# Reshaping a minibinder against a Flavobacterium NTF2 family protein

A lysine on one of the target's helices stands out at this site, offering a charged tip, a greasy stem and an accessible backbone. The target is a nuclear transport factor 2 family protein from an unclassified Flavobacterium, possibly just one domain of it.

Target sequence: MNIKNKQLIKDVFTQVVESTVVDEKIIADFFHPKYQQNVDGVQLDYSGFIQHMKAQKGIISNITVNFRNIVAEDELVFTNHDVIVTKNDGTIIKIHVLGEFRIAEGKIISCDELTRLEQGAPEDHNIGSMTE

Starting minibinder, 93 residues: SDAEVRRLLEEMMAEMARFLSPEERRALAAQRDSLFARVKNVLDKLRANGGNGSLILLVEVRGKVLGVQFTMRDGKATLEVEPYDPKLFRFFT

The two are predicted to dock like this:
């Protein structure tokens, strides 16, 4: 269970977060229809998350996630990871993220993240925190 | 192809004009070359993903922001335009 749930989170980062487009069929394979997220106190549901990613990915050329740690217990997966974003204009944004993911019915049903901008302008944190 | 990009750009600008004043329409027209490059970039990304997926291009015209959603299915692109509510983007601080 723990290995399976960690692999699910690793796969979602590769197939959804690091993707340069939004593919709703792929997202539906990973995210529960009742998905809710909280990133730095800002909440989105499933449809808000989809719209957010579509806009975010429209201004980036690359996004890479590097895990410092990933641990799982039962339905919870915790990550400590770095996000590196290259915007279409070449600007580099770096964000350090602590995330809690909850899995239900084999899909991600919730995410709760705290983020810290490590490189980039504060305005980029608003757009760049969308990387989480 | 550049021809497909030009066609979609013209469709995009025509649909955006429905939400814009005459002055805003002139400001939009002044962005044509940069919008061509941005639409091309969107289509290139969608093609690179097997011709499937969607992206939203946010276009600012004199302070007003419109969202242009591009959707590609089996290599065929369509678009929708609607006003974008900046309050919905204040989610992230």
């Amino acid at each position: 269970m723990n290995i399976k749930n960690k692999q699910l989170i690793k796969d979602v980062f590769t197939q959804v977060v690091e993707s340069t487009v939004v593919d709703e069929k792929i997202i539906a394979d990973f995210f529960h229809p009742k998905y809710q997220q909280n990133v730095d106190g800002v909440q989105l549901d499933y449809s808000g998350f989809i719209q957010h990613m579509k806009a975010q990915k429209g201004i980036i050329s690359n996004i890479t996630v590097n895990f410092r740690n990933i641990v799982a217990e039962d339905e919870l997966v915790f990550t400590n990871h770095d996000v590196i974003v290259t915007k279409n204009d070449g600007t580099i944004i770096k964000i350090h993220v602590l995330g809690e993911f909850r899995i239900a019915e084999g899909k991600i049903i919730s995410c709760d993240e705290l983020t810290r901008l490590e490189q980039g302008a504060p305005e980029d944190h608003n757009i760049g925190s969308m990387t989480e | 192809s550049d021809a497909e990009v030009r066609r979609l750009l013209e469709e995009m600008m025509a649909e955006m004009a429905r939400f814009l004043s005459p002055e805003e329409r002139r400001a939009l027209a002044a962005q044509r070359d940069s919008l061509f490059a941005r639409v091309k970039n969107v289509l290139d990304k969608l093609r690179a993903n097997g011709g499937n997926g969607s992206l939203i291009l946010l276009v600012e015209v004199r302070g007003k922001v419109l969202g242009v959603q591009f959707t590609m299915r089996d290599g065929k692109a369509t678009l929708e335009v609607e006003p974008y509510d900046p309050k919905l983007f204040r989610f992230f601080t």

That lysine is target K54, and the binder meets it with its first two strands, while its second helix lies against target T20 and V21. Each step mutates the binder's running best and is compared with it. All structures and outcomes here come from computer prediction, and none has been tested experimentally.

## Step 1: S54Q/L55E

Binder S54 rests on target K54 and shares a backbone hydrogen bond with target V22, while binder L55 packs against target V21 and K57. What happens with glutamine and glutamate here?

Prediction: The modelled interface deteriorates sharply, and no reliable pose emerges. Putting a charge against a valine is probably costly, though the glutamine may contribute.

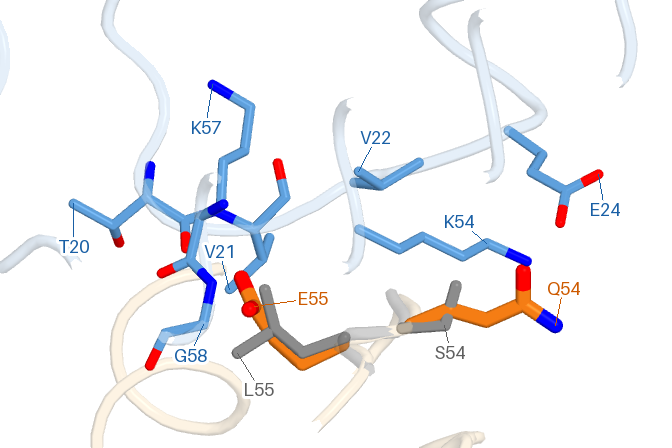
S54Q/L55E laid onto the earlier pose near target V21, V22, K54 and K57, with old side chains gray, new ones orange and target residues blue. Only one of the repeated predictions is pictured each time, with dashes for its possible hydrogen bonds; the text counts only contacts that most of the models share.

## Step 2: S54A/P86L

Binder S54 touches target V22 and K54; P86, in the binder's tail loop, has no lasting contact. How do alanine and leucine fare?

Prediction: Computed binding goes up, and both mutations are kept. Alanine preserves the serine's contacts, suggesting the hydroxyl is dispensable. Leucine finds no steady partner, but binder Y84 now packs on target A55 and binder R90 hydrogen-bonds to target N126. Either mutation could be responsible.

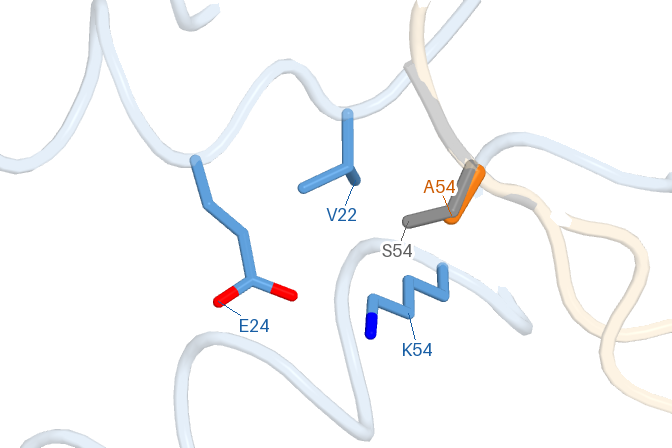
S54A beside target V22, E24 and K54.

## Step 3: V59T/E60H

Neither V59 nor E60, in the binder's first strand, touches the target consistently. Does changing them matter?

Prediction: The modelled interaction gets much weaker, with no dependable placement of the binder. Direct contacts do not explain this; a polar threonine might unsettle the binder's own fold.

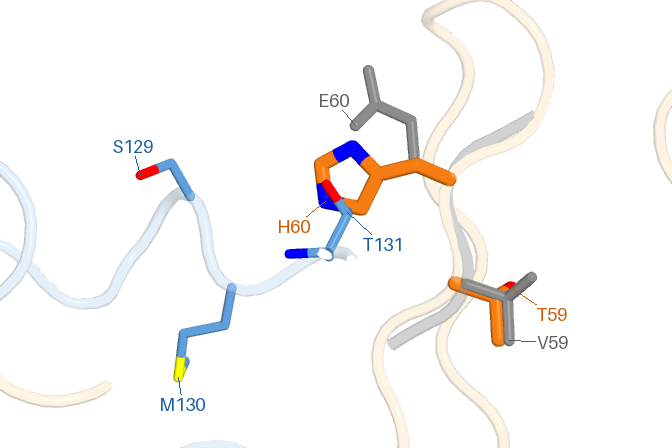
V59T/E60H laid onto the earlier pose near target S129, M130 and T131.

## Step 4: K87S/R90Y

Binder K87 has no regular partner. Binder R90 forms a salt bridge with target D40 and hydrogen bonds with target Q56 and N126. What follows from removing both charges?

Prediction: The modelled interface improves, and the pair enters the running best. Serine stays unengaged, while tyrosine packs on target V42, L44 and H52, its backbone bonding to that histidine. A ring may suit this largely nonpolar patch better than a charge, although the two mutations are not separated.

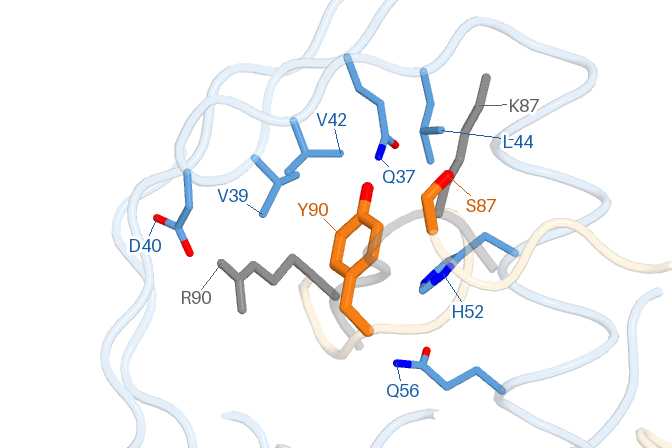
K87S/R90Y with target D40, V42, L44, H52 and Q56.

## Step 5: L55F/Q69N

Binder L55 lies against target V21 and K57, and binder Q69 packs on and hydrogen-bonds to target K54. What if the first grows and the second shortens?

Prediction: Computed binding goes down steeply, leaving the pose uncertain. Phenylalanine may crowd the leucine's niche, or asparagine may fall short of the lysine.

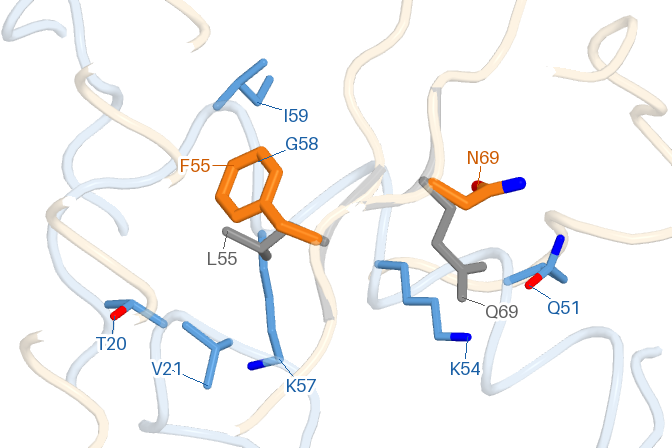
L55F/Q69N laid onto the earlier pose near target V21, K54 and K57.

## Step 6: E82I/Y84T

Binder E82 grazes target Q51. Binder Y84 hydrogen-bonds to that residue's backbone and packs on target Q51 and A55. How do two beta-branched replacements do?

Prediction: The modelled interaction becomes far weaker, and no convincing complex forms. Threonine probably cannot match the tyrosine's reach, though isoleucine may also matter.

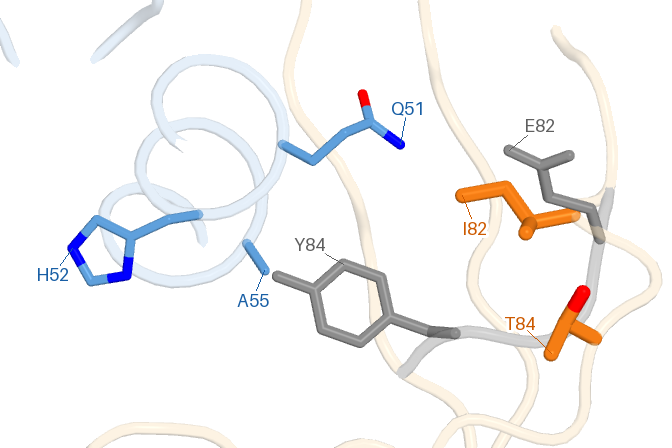
E82I/Y84T laid onto the earlier pose near target Q51, H52 and A55.

## Step 7: R38Y/L46I

In the binder's second helix, R38 forms a salt bridge with target E132 and L46 packs on target V21. What do tyrosine and isoleucine bring?

Prediction: The modelled interface deteriorates badly, and the binder's position becomes unclear. Tyrosine cannot supply the charge, and isoleucine branches close to the backbone, which may suit the helix less well.

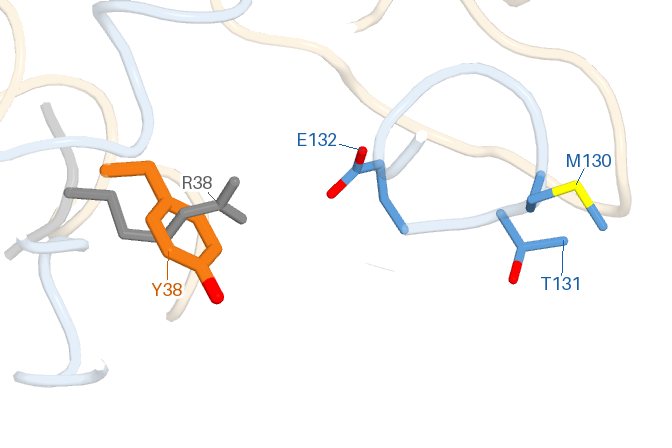
R38Y near target M130, T131 and E132.

## Step 8: L86P/F92Y

Binder L86 brushes target I127 and G128, while binder F92 lightly touches target V39, H52, Q56, E113 and T115. What comes of restoring proline and adding a hydroxyl?

Prediction: Computed binding goes down a long way. Proline makes no steady contact; tyrosine packs on target V85, I95 and H125 and bonds to the backbone of target D124. Binder F89 and Y90 lose target I127 and V42 respectively, so the tail may have shifted unfavorably despite its new contacts.

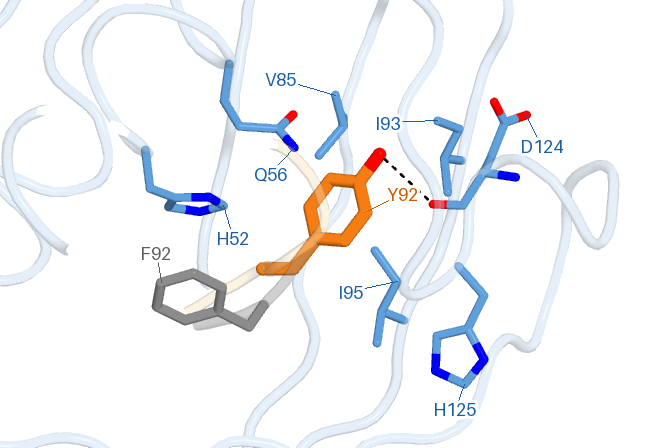
F92Y among target V85, I95, D124 and H125.

## Step 9: L58A/E82K

Binder L58 packs on target A55, and binder E82 only skims target Q51. What is the effect of trimming one and reversing the other's charge?

Prediction: A much weaker modelled interaction results, without a trustworthy pose. Alanine may leave a gap over target A55, but the charge reversal could also be to blame.

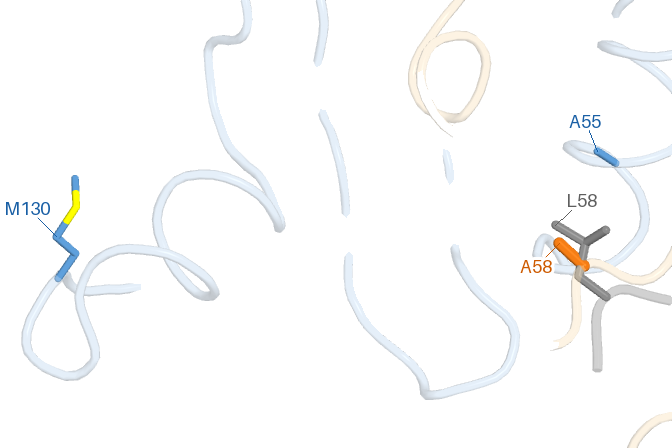
L58A near target A55 and M130.

## Step 10: I56F/E60H

Binder I56 packs on target K54 and A55 and pairs backbones with that lysine; binder E60 has no stable contact. How are two rings received?

Prediction: The modelled interface deteriorates greatly. Phenylalanine keeps the old contacts and adds target Q51, while histidine reaches target E132. Binder Y84 stops packing on target Q51, so the new phenyl ring may be competing with it.

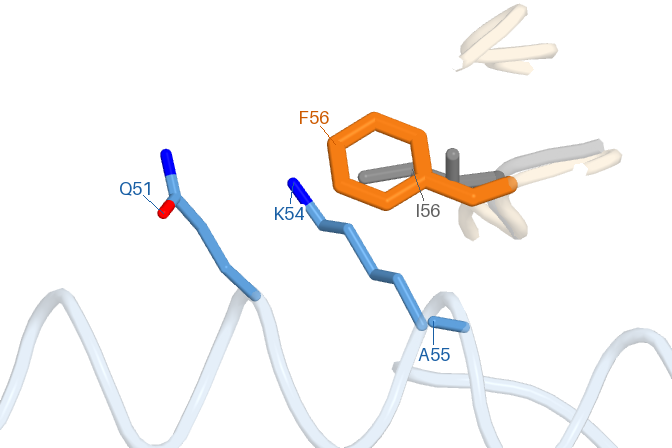
I56F against target Q51, K54 and A55.

## Step 11: Y84F/L86F

Binder Y84 touches target Q51 and A55 and bonds to the glutamine's backbone; binder L86 just reaches target I127 and G128. What does phenylalanine do in both places?

Prediction: Computed binding goes down. Binder F84 still packs on target Q51 but loses the hydrogen bond and target A55, while binder F86 meets target E132. The missing hydroxyl is a plausible cause, though binder Y90 also leaves target V42.

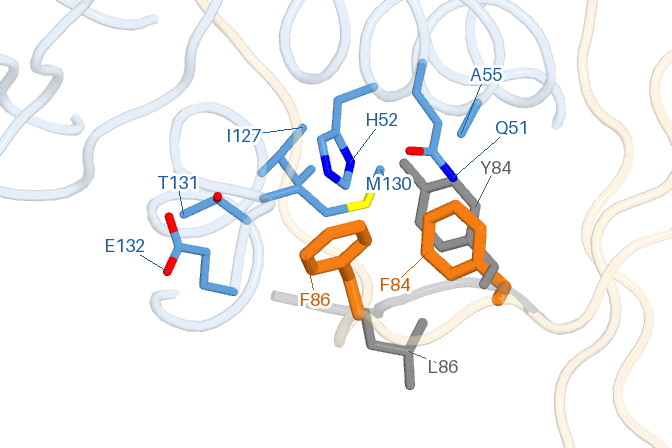
Y84F/L86F with target Q51, A55, I127 and E132.

## Step 12: F91M/F92P

Binder F91 packs on target I60 and I93, and binder F92 sits loosely near target V39, H52 and Q56. What happens when both rings go?

Prediction: The modelled interaction gets stronger, and both mutations carry forward. Methionine packs on target V42 and L44, its backbone bonding to target Q56, and proline rests on target V39. Slimmer side chains may let the tail settle along these nonpolar strand residues.

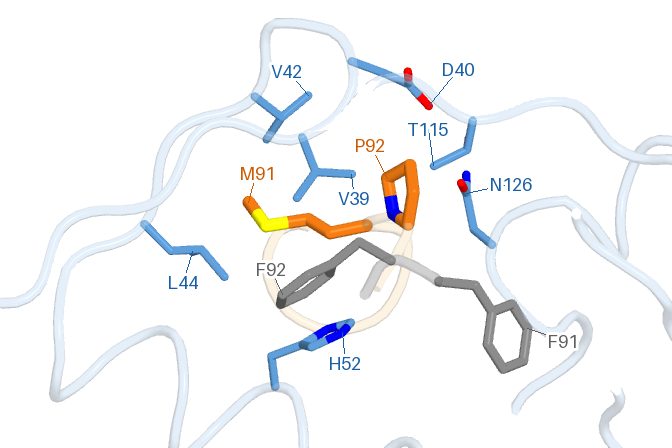
F91M/F92P near target V39, V42 and L44, with the old binder laid onto the new pose.

## Step 13: E82M/P92K

Binder E82 is in marginal contact with target Q51, and binder P92 packs on target V39. How do methionine and lysine compare?

Prediction: Computed binding goes down heavily. Methionine has no steady partner, lysine only grazes target T115, and binder N41 loses its hydrogen bond to target N88. A flexible, charged residue probably covers the valine poorly.

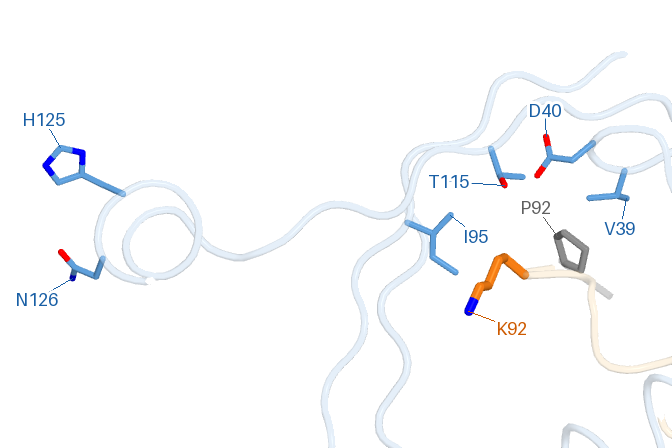
P92K near target V39, D40 and T115.

## Step 14: N41S/I56L

Binder N41 hydrogen-bonds to target N88, while binder I56 lies on target K54 and A55. What do two conservative swaps change?

Prediction: The modelled interface deteriorates markedly. Leucine retains the isoleucine's contacts, but serine, presumably too short, loses target N88. Binder R38 also loses its salt bridge and binder Y84 its hydrogen bond, suggesting a wider shift.

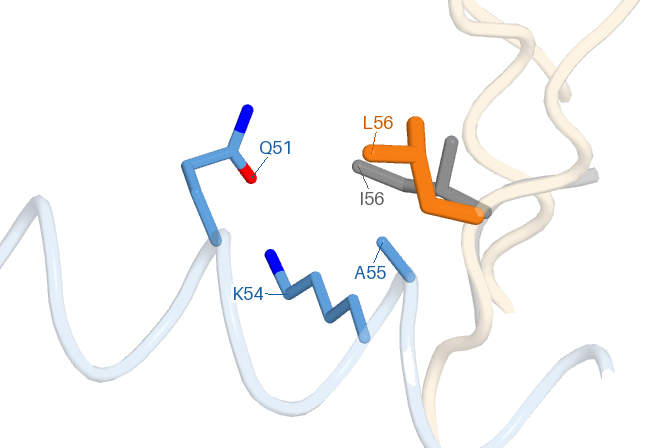
I56L beside target Q51, K54 and A55.

## Step 15: Y90R/P92F

Binder Y90 now bonds through its backbone to target N126, and binder P92 covers target V39. What if both revert to their starting residues?

Prediction: The modelled interaction gets weaker. Arginine packs on target V39 and V42, with backbone bonds to target H52 and Q56, while phenylalanine makes only glancing contacts. Binder L58 loses target M130, so the rearranged tail may disturb packing elsewhere.

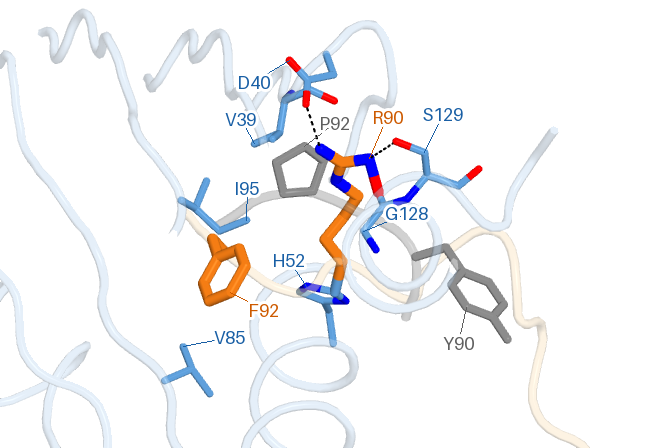
Y90R/P92F near target V39, D40 and H52, with the old binder laid onto the new pose.

## Step 16: A54L/F89L

Binder A54 touches target V22 and K54. Binder F89 nestles among target A55, Q56, I59, G128, S129 and M130, its backbone bonding to the glutamine. How does leucine serve at each?

Prediction: Computed binding goes down substantially. Binder L54 adds packing on target V22 and E24, but binder L89 keeps only target A55 and M130, and the salt bridge from binder R38 disappears. Leucine likely underfills the ring's pocket, though extra bulk at binder position 54 may also hurt.

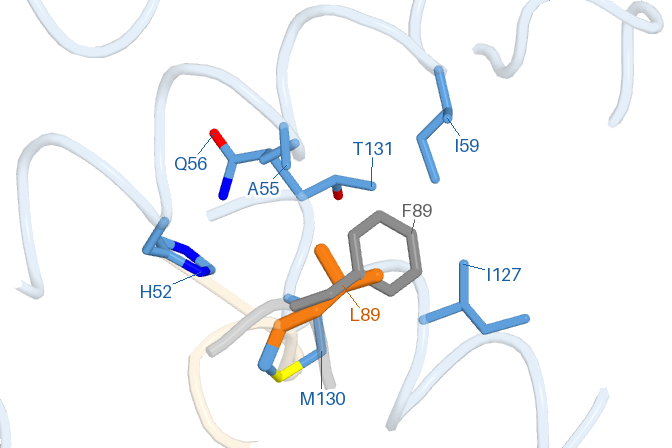
F89L among target A55, Q56, I59 and M130.

## Step 17: K45A/L88A

Binder K45 packs on target T20 and hydrogen-bonds to the backbones of target K57 and I60. Binder L88 bonds through its backbone to target H52. What happens with alanine at both?

Prediction: The modelled interface deteriorates severely, and no pose is credible. Alanine can still make backbone bonds, so the likelier loss is the lysine's amine, which suits the carbonyls at the target helix's end.

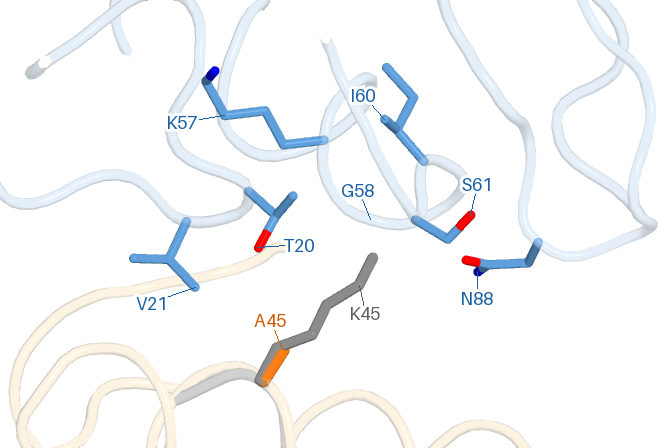
K45A laid onto the earlier pose near target T20, K57 and I60.

## Step 18: Y90R/M91F

Binder Y90 has its backbone bond to target N126, and binder M91 packs on target V42 and L44 and bonds to target Q56. How does the original pair perform here?

Prediction: Computed binding goes down. Arginine takes over target V42 and the backbone bond to target Q56, phenylalanine packs only on that glutamine, and binder P92 leaves target V39. The nonpolar patch seems less well covered.

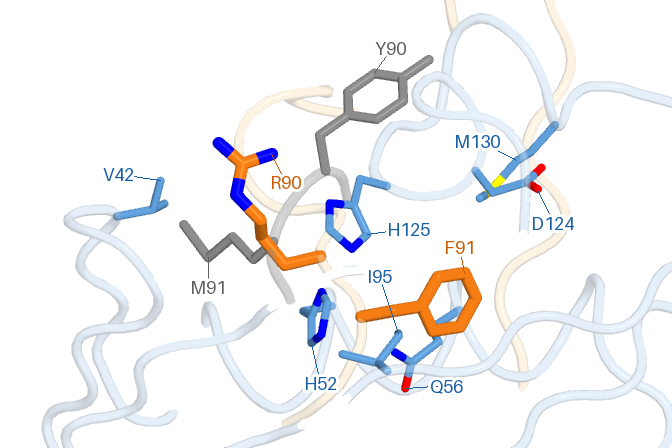
Y90R/M91F near target V42, H52 and Q56, with the old binder laid onto the new pose.

## Step 19: Y84Q/Y90M

Binder Y84 engages target Q51 and A55, and binder Y90 engages target N126. What results from two flexible replacements?

Prediction: The modelled interaction gets far weaker. Neither new residue holds a steady contact, and binder R38, L58 and L88 lose target E132, M130 and H52 respectively. The tyrosines may help hold the tail in place.

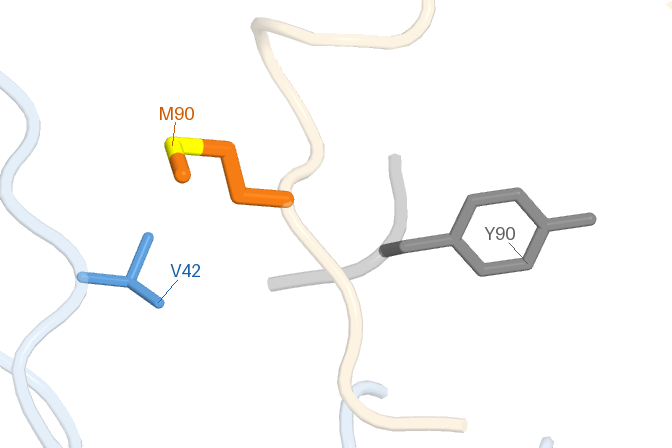
Y90M near target V42, with the old binder laid onto the new pose.

## What does this target want from a binder?

The best design comes from step 12 and carries S54A/P86L/K87S/R90Y/F91M/F92P. Its interface is confidently modelled, and its computed binding is far above the starting design's.

Final sequence: SDAEVRRLLEEMMAEMARFLSPEERRALAAQRDSLFARVKNVLDKLRANGGNGALILLVEVRGKVLGVQFTMRDGKATLEVEPYDLSLFYMPT

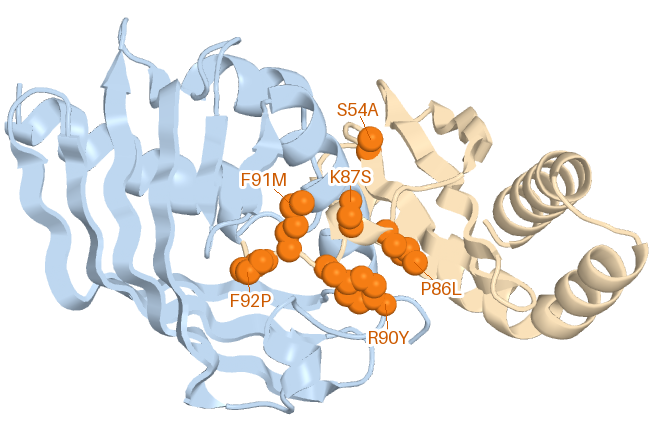
The final complex, with the target pale blue, the binder pale orange and side chains that differ from the start as orange spheres.

Because mutations came in pairs, individual preferences remain inferences. Around target V21, K54 and A55, the predictions favor a small residue at binder position 54, aliphatic side chains at 46, 55, 56 and 58, and glutamine at 69. They also favor polar anchors with enough reach: binder R38 to target E132, binder N41 to target N88, and binder K45 to the backbones of target K57 and I60.

In the binder's tail, they favor tyrosine at 84 against target Q51, phenylalanine at 89 between target A55 and M130, and tyrosine at 90. Binder M91 and P92 then supply slim nonpolar cover for target V39, V42 and L44.

The predictions argue against charge or a ring at binder position 55, a ring at 56, shortened anchors, arginine at 90, and rings or lysine at 92. Additional contacts alone are a poor guide, since several variants gain them while computed binding goes down.